Student: What surface does this nanobody cover on its target, a GIY-YIG domain-containing protein from Alphaproteobacteria?

The target sequence is: MREPEWLAKAEQIARCFRATTKNQRGALHSVYVVLLHDPAKAGRWGLYVGQTSRDPDWRFDQHKTGYKASGAVKRFGVRLLPHLVDHLNPMMQWESLEIEAALANALHDGGVAWVEGGH

The starting binder is: QLQLVETGGGLVKPGGSLRLSCVVSGFTVSTYFMAWVRQAPGKELEWVSDINEDGDTIYYADSVKGRFTISTDNAKNTLYLQMSSLKPEDTAVYYCARPSLENFVSRIYWGQGTQVTVSS

Modelled complex:
């Protein structure tokens, strides 16, 4: 199964973001992006954008168990895409919420038809 | 023109209380995250607290949890920081701030600051 060609564009979009509060005292939040695949819908690919006060790897595992999970990540989450956003983390909570929403919108506006999260 | 004006600072004994106010003009306080940020002498800035547009997402630094309360009064377009059980370590200039994501980077608008001194 080949992953979508638009992942390179998604990376370019995400790499435009900067976190003003990166590594400041109290900066405990991370933005993360999950690759989604729905094999039933003609192999549709998407992205989920989230933020967490935990390690993104731990948060992804939490989603996969269903506990406090996004249904999209539980059912369709394939893997994290840390390269898109690792330059932003960690940051203050207010900034993680702002970037989470803006990145989801920017990815959708940039041509990713299936974007979840961002809230 | 955007302005944030802090008041309410002063000298207080340990264990005392103060309420800081930030009167905002040029924008509506309920449409942005609002924050209190402090700088003690010779130290880096510390984000003390912030509150989102709706008042339902709030952050406190561990150093102030349980002692400080952030709030807004939308009718007065004002942000508050109620400080209780003050300690000498709380001595700092306290800034009102409006952070917001503009394009791909956050911009922070700052007030001029108000001095809080906690001393015997």
């Amino acid at each position: 199964m080949r992953e979508p060609e638009w992942l390179a564009k998604a990376e370019q979009i995400a790499r435009c973001f900067r976190a003003t509060t990166k590594n400041q005292r109290g900066a405990l939040h991370s933005v993360y992006v999950v690759l989604l695949h729905d094999p039933a819908k003609a192999g549709r690919w998407g992205l989920y954008v989230g933020q967490t006060s935990r390690d993104p790897d731990w948060r992804f595992d939490q989603h996969k168990t269903g506990y406090k999970a996004s249904g999209a990540v539980k059912r369709f989450g394939v893997r994290l895409l840390p390269h898109l956003v690792d330059h932003l983390n960690p940051m203050m909570q207010w900034e993680s919420l702002e970037i989470e929403a803006a990145l989801a919108n920017a990815l959708h506006d940039g041509g990713v038809a299936w974007v979840e999260g961002g809230h | 023109q955007l302005q944030l004006v802090e008041t309410g600072g002063g000298l207080v004994k340990p264990g005392g209380s103060l309420r800081l106010s930030c009167v905002v003009s040029g924008f509506t306080v309920s449409t942005y995250f609002m924050a209190w940020v402090r700088q003690a002498p010779g130290k880096e800035l510390e984000w003390v607290s912030d509150i989102n547009e709706d008042g339902d997402t709030i952050y406190y630094a561990d150093s102030v949890k349980g002692r400080f309360t952030i709030s807004t009064d939308n009718a007065k377009n004002t942000l508050y920081l109620q400080m209780s059980s003050l300690k000498p370590e709380d001595t700092a200039v306290y800034y009102c701030a409006r952070p917001s994501l503009e394009n791909f980077v956050s911009r922070i608008y700052w007030g001029q600051g108000t001095q809080v001194t906690v001393s015997s």

Tutor: It covers a helical stretch including target Trp94, Leu97 and Glu98, and a neighbouring loop carrying Phe17, Arg18 and Thr20. Numbering is sequential along each chain, with no antibody scheme. Every structure and effect on binding here comes from computation, not experiment.

Student: Binder Phe33 touches target Trp94, Leu97 and Glu98, while binder Phe104 meets Cys16 and Phe17. Is binding gained or reduced with F33I plus F104Y?

Tutor: Greatly reduced, by prediction. No reliable bound arrangement emerges, so contacts cannot explain the loss, and neither substitution can be singled out.

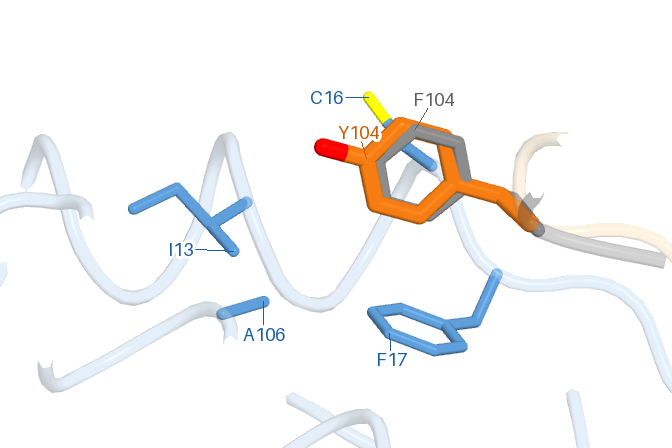
F104Y beside target Ile13, Cys16 and Phe17, with the old side chain gray, the new one orange and target residues blue. Here and below, any dashes link polar atoms that lie close in one sampled model; the text counts only contacts that most of the models share.

Student: Binder Leu101 rests against target Glu98 and Ile99. How does L101Q fare against the running best, still the start?

Tutor: It is predicted to fare far worse, with its placement uncertain. A polar amide probably suits the greasy surface around target Ile99 poorly.

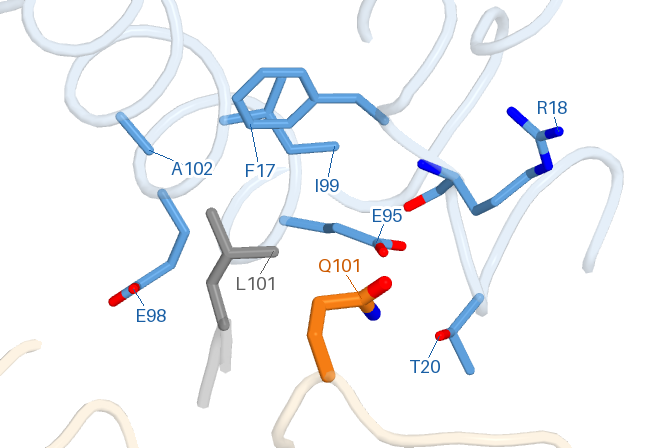
L101Q, overlaid on the earlier pose, near target Phe17, Glu98 and Ile99.

Student: Binder Glu53, in CDR2, lies near target Glu98. How does E53K alter the interaction?

Tutor: The modelled interaction is enhanced, making this the running best. Lys53 finds no lasting partner, but binder Leu101 gains a backbone hydrogen bond to target Glu98. Relief of repulsion between two negative charges is the likely benefit.

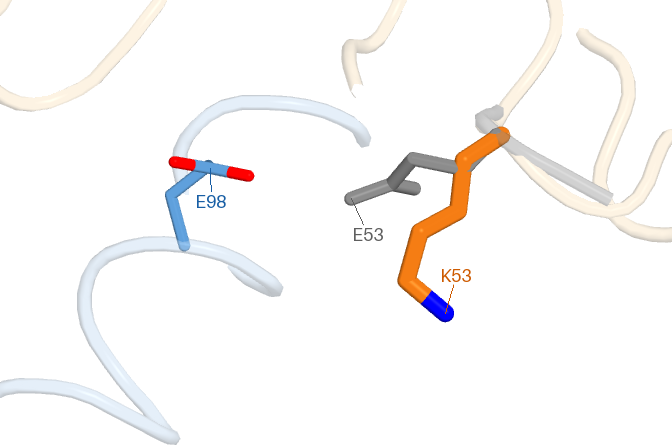
E53K with target Glu98.

Student: Binder Val105 leans on target Arg18, and binder Phe33 on the helix. Would F33H with V105D hurt the grip?

Tutor: Yes, predicted binding weakens sharply, and no dependable complex results. Both substitutions make hydrophobic contact residues polar, so either could be responsible.

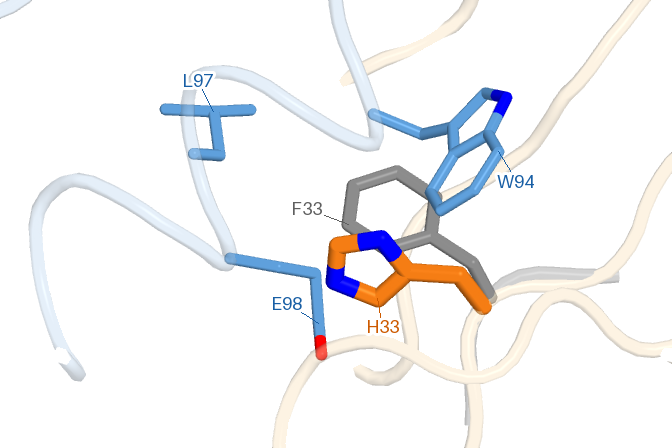
F33H, overlaid on the earlier pose, near target Trp94, Leu97 and Glu98.

Student: Binder Phe33 and Leu101 both touch target Glu98. Would you keep or drop F33W with L101V?

Tutor: Either way; expected binding hardly shifts, so the running best stays. Both positions hold their partners, suggesting that these hydrophobic replacements fit together. Elsewhere, binder Trp47 and Phe104 add contacts with target Thr21 and Ala106, while binder Ser106 loses those with Thr20 and Trp94.

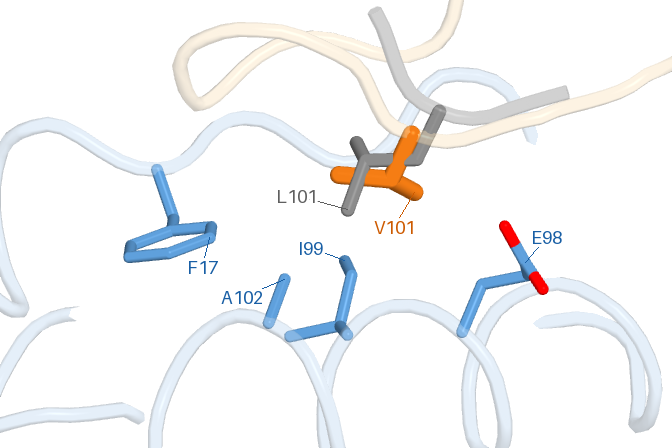
L101V among target Phe17, Glu98, Ile99 and Ala102.

Student: Binder Asp50 lies against target Trp94, and binder Ile108 grazes Thr20. Is binding gained or reduced with D50W plus I108H?

Tutor: Heavily reduced in the prediction, without a trustworthy placement. Tryptophan may crowd target Trp94, though the histidine's share is unknown.

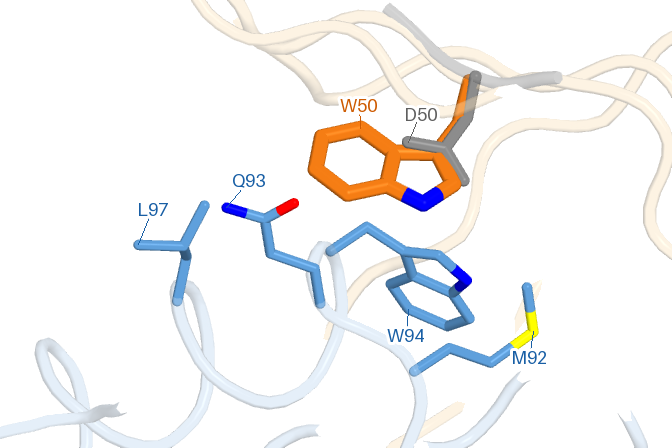
D50W near target Met92, Gln93, Trp94 and Leu97.

Student: Binder Lys53 has no stable contact, and Thr57 only brushes target Gln93 and Leu97. How does K53P with T57I fare?

Tutor: Better, as computed, and both carry forward. Ile57 settles against target Leu97, a plausible hydrophobic gain. Pro53 has no regular partner but, like lysine, carries no negative charge. Their contributions cannot be separated.

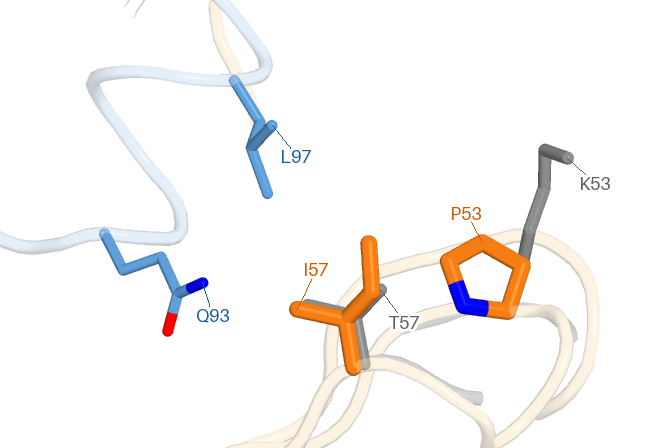
T57I and K53P with target Gln93 and Leu97.

Student: Binder Phe104, in CDR3, contacts target Cys16 and Phe17 and bonds backbone to backbone with Arg18. What does F104A do to the interaction?

Tutor: The predicted interaction is greatly diminished. Alanine keeps the backbone bond and target Phe17 but loses Cys16, and binder Leu101 loses its hydrogen bond. The ring's broad surface apparently supplies what backbone pairing alone cannot.

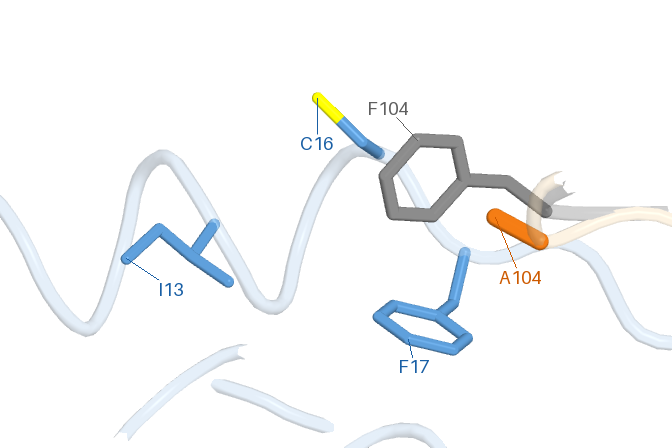
F104A beside target Ile13, Cys16 and Phe17.

Student: Binder Ser106 touches target Trp94 and hydrogen-bonds to Glu95 and, through the backbone, Thr20. Would S106Y, with F104W at the Cys16 contact, hurt the grip?

Tutor: Yes, binding is expected to weaken severely, and the bound position is unresolved. Both side chains grow, so crowding at either is plausible.

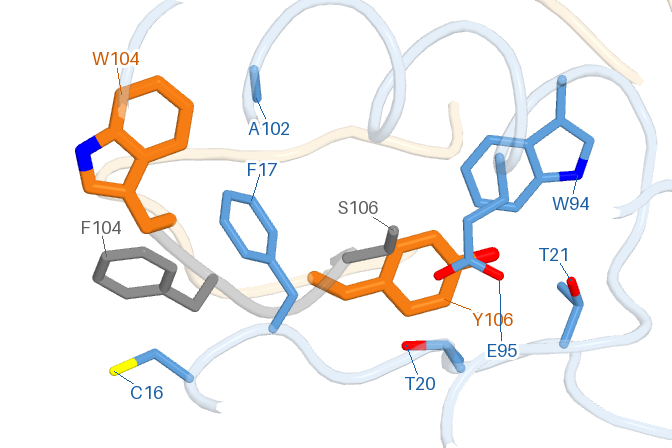
S106Y and F104W, overlaid on the earlier pose, near target Cys16, Phe17, Trp94 and Glu95.

Student: Binder Ser100 skims target Trp94 and Glu98. Would you keep S100V?

Tutor: Either way; computed binding is about level, and serine stays. Valine makes the same marginal contacts, probably burying little extra surface.

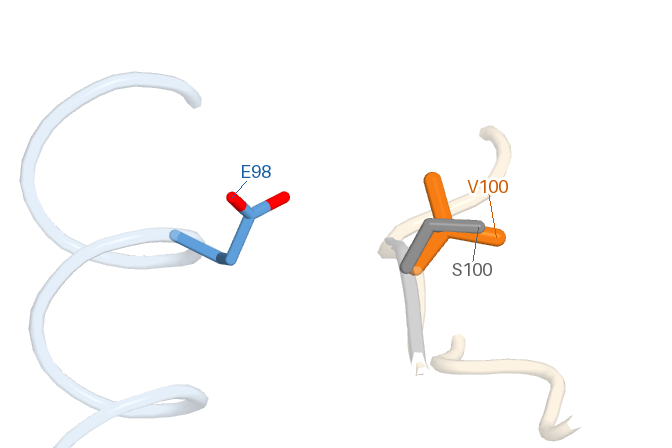
S100V with target Glu98.

Student: Back to binder Ser106, beside target Thr20, Trp94 and Glu95. Is binding gained or reduced with S106A?

Tutor: Neither; the prediction is essentially unchanged, so serine remains. Alanine loses the bond to target Glu95 but keeps the other contacts, and binder Trp47 reaches Thr21. The hydroxyl seems dispensable.

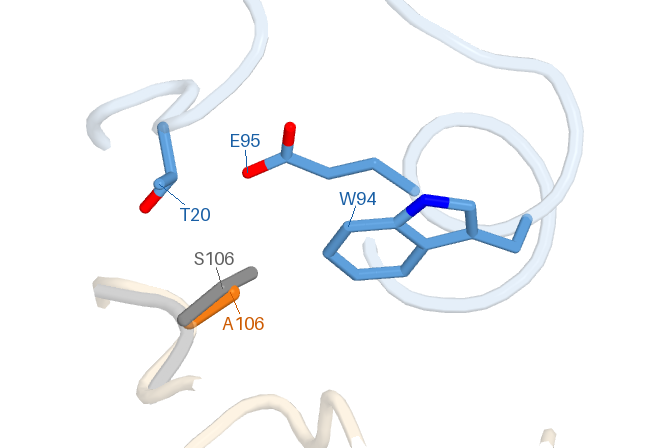
S106A among target Thr20, Trp94 and Glu95.

Student: Binder Ile108 scarcely reaches target Thr20. How does I108Y compare with the running best?

Tutor: It is predicted to fare about equally and is not carried forward. Tyrosine hydrogen-bonds to target Thr20 and lies against it and Trp94, while binder Ile57 and Tyr59 add contacts. Binder Ser106 loses its own bond to Thr20, perhaps offsetting those gains.

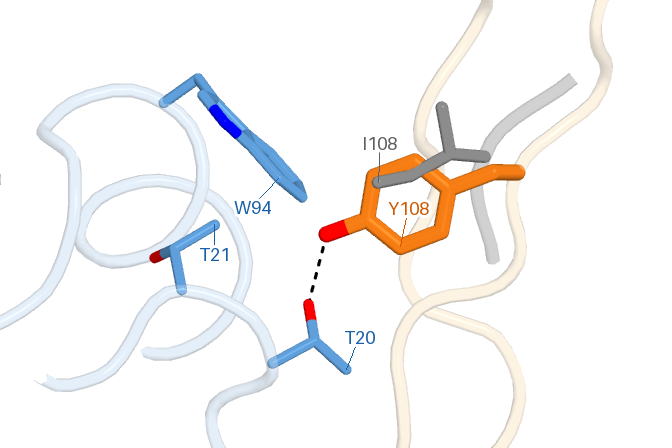
I108Y near target Thr20, Thr21 and Trp94.

Student: Binder Ile58 has no consistent partner, while Val105 touches target Arg18. How do I58H and V105E alter the interaction?

Tutor: The modelled interaction is diminished. His58 grazes target Gln93, and Glu105 lies against Arg18 without forming a salt bridge. Valine's nonpolar surface may serve better than an opposite charge, but the contacts do not settle the cause.

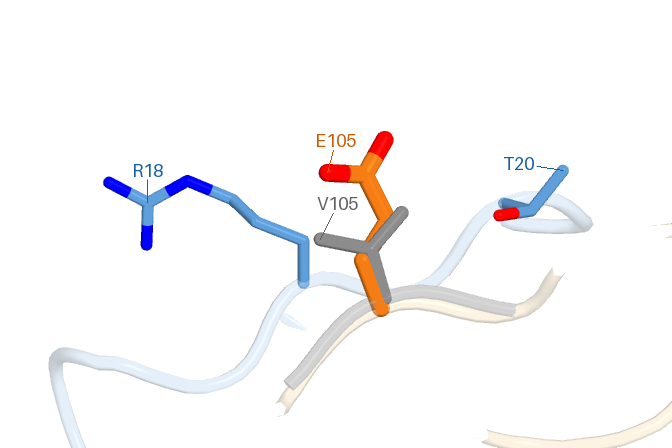
V105E beside target Arg18 and Thr20.

Student: Would D50T, where the binder's aspartate meets target Trp94, hurt the grip?

Tutor: Yes, predicted binding falls steeply. Threonine only just reaches target Trp94, suggesting that aspartate's shape fits this spot better than a side chain branching near the backbone.

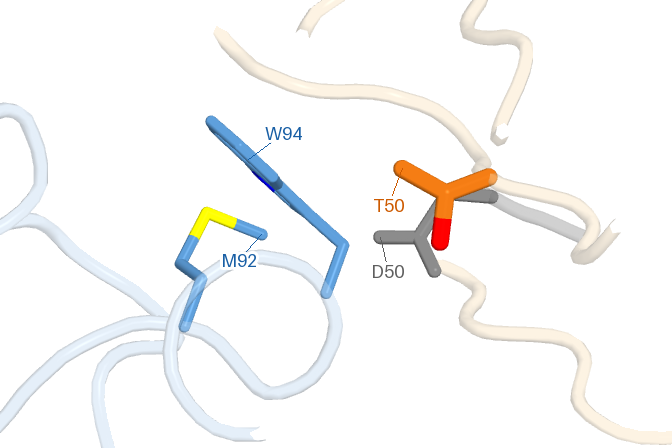
D50T with target Met92 and Trp94.

Student: Binder Asn103 lightly brushes target Phe17. Would you keep or drop N103G?

Tutor: Keep it; computed binding improves, giving a new running best. Glycine's own contact remains faint, but binder Leu101 now rests on target Phe17. Glycine's backbone freedom may let CDR3 settle more snugly.

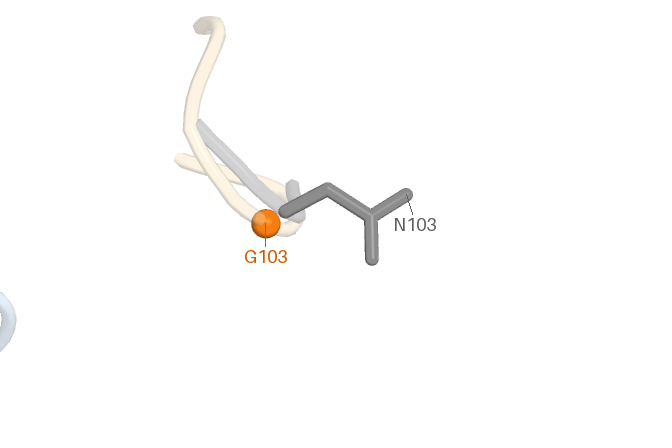
N103G in the binder, with no target residue near enough to draw.

Student: Binder Ser100 sits at the fringe of target Trp94 and Glu98. Is binding gained or reduced with S100F?

Tutor: Reduced, by prediction. The ring hardly engages target Trp94, and binder Leu101 loses its Phe17 contact and its hydrogen bond to Glu98. Since valine is tolerated, the greater bulk probably shifts the loop.

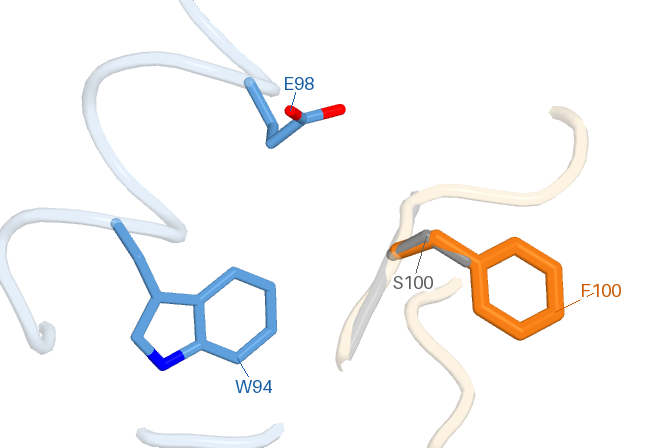
S100F near target Trp94 and Glu98.

Student: Binder Phe33 now touches target Trp94 and Leu97, and binder Ser106 still meets Thr20, Trp94 and Glu95. How does F33Y with S106R fare?

Tutor: Far worse in the modelling, with no credible binding arrangement. Arginine may be too large, but this pair cannot assign the blame.

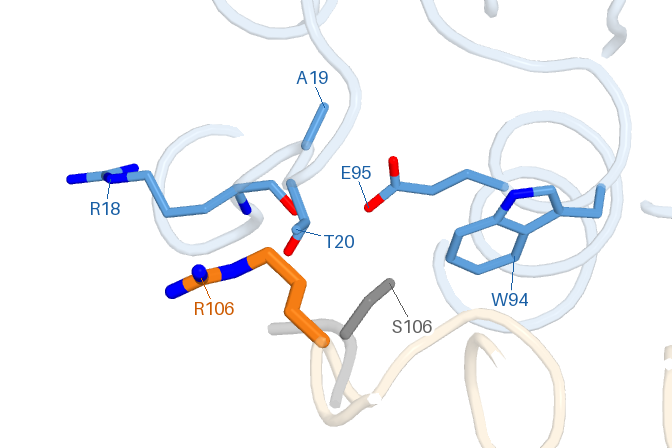
S106R, overlaid on the earlier pose, near target Thr20, Trp94 and Glu95.

Student: Binder Pro99 sits against target Trp94. How does P99M alter the interaction?

Tutor: It leaves predicted binding about the same, so proline stays. Methionine also contacts target Trp94. Binder Ser106 and Ile108 gain packing against Glu95 and Thr20, while binder Leu101 loses Phe17, possibly an even trade.

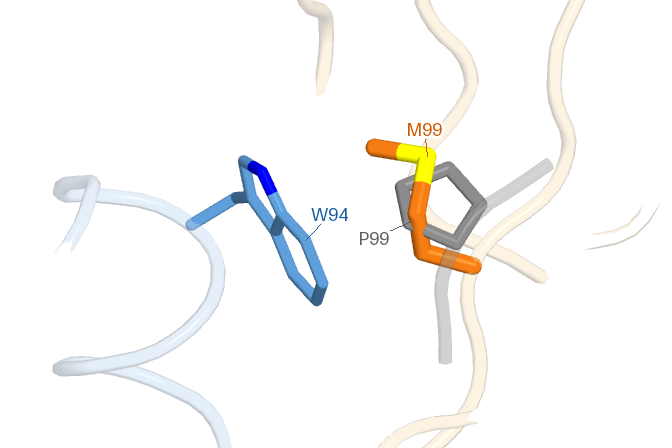
P99M with target Trp94.

Student: Would S106R alone, replacing the serine amid target Thr20, Trp94 and Glu95, hurt the grip?

Tutor: Yes, expected binding weakens drastically even without F33Y, and no placement is reliable. Given that alanine is tolerated, limited room probably outweighs any attraction to target Glu95.

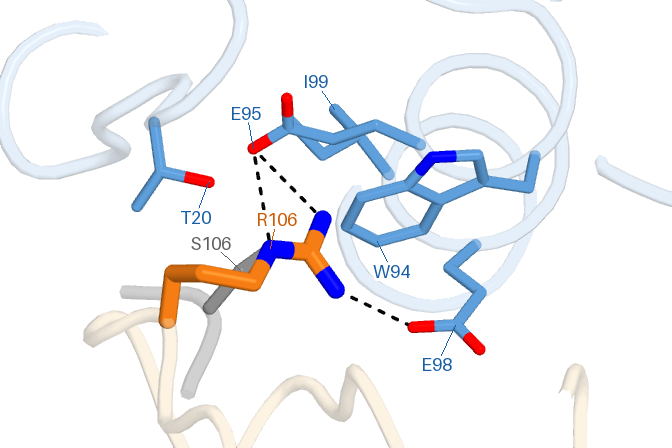
S106R among target Thr20, Trp94, Glu95 and Glu98.

Student: Which design is best overall?

Tutor: The one carrying E53P, T57I and N103G. It is predicted to bind far better than the start, with a confidently modelled interface.

Its sequence is: QLQLVETGGGLVKPGGSLRLSCVVSGFTVSTYFMAWVRQAPGKELEWVSDINPDGDIIYYADSVKGRFTISTDNAKNTLYLQMSSLKPEDTAVYYCARPSLEGFVSRIYWGQGTQVTVSS

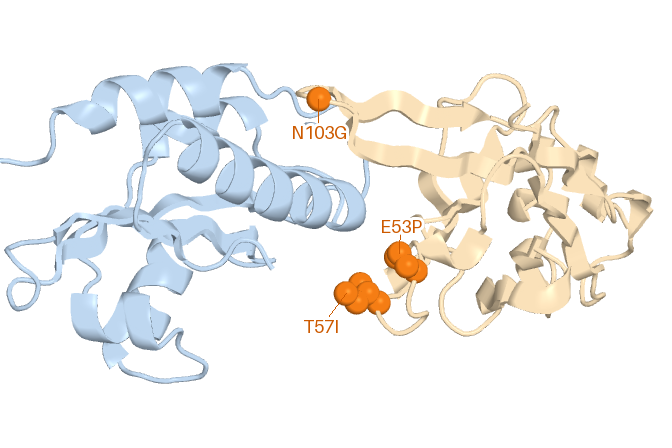
The final complex, with the target pale blue, the binder pale orange and side chains differing from the start as orange spheres.

Student: What does this target want from a binder?

Tutor: The predictions favor surrounding target Trp94 with binder Phe33, Trp47, Asp50, Pro99 and a small residue at 106, serine or alanine. They favor a hydrophobic side chain at binder 101 against target Phe17 and Ile99, and phenylalanine at 104 against Cys16 and Phe17, with its backbone paired to Arg18. Binder Val105 and Tyr59 cover target Arg18 and Met92. Glycine at binder 103 helps, as does the pair Pro53 and Ile57.

On the binder, they disfavor negative charge at 53, glutamine at 101, alanine at 104, threonine at 50 and bulky residues at 100 or 106. Extra contacts alone, as with Tyr108, need not improve predicted binding.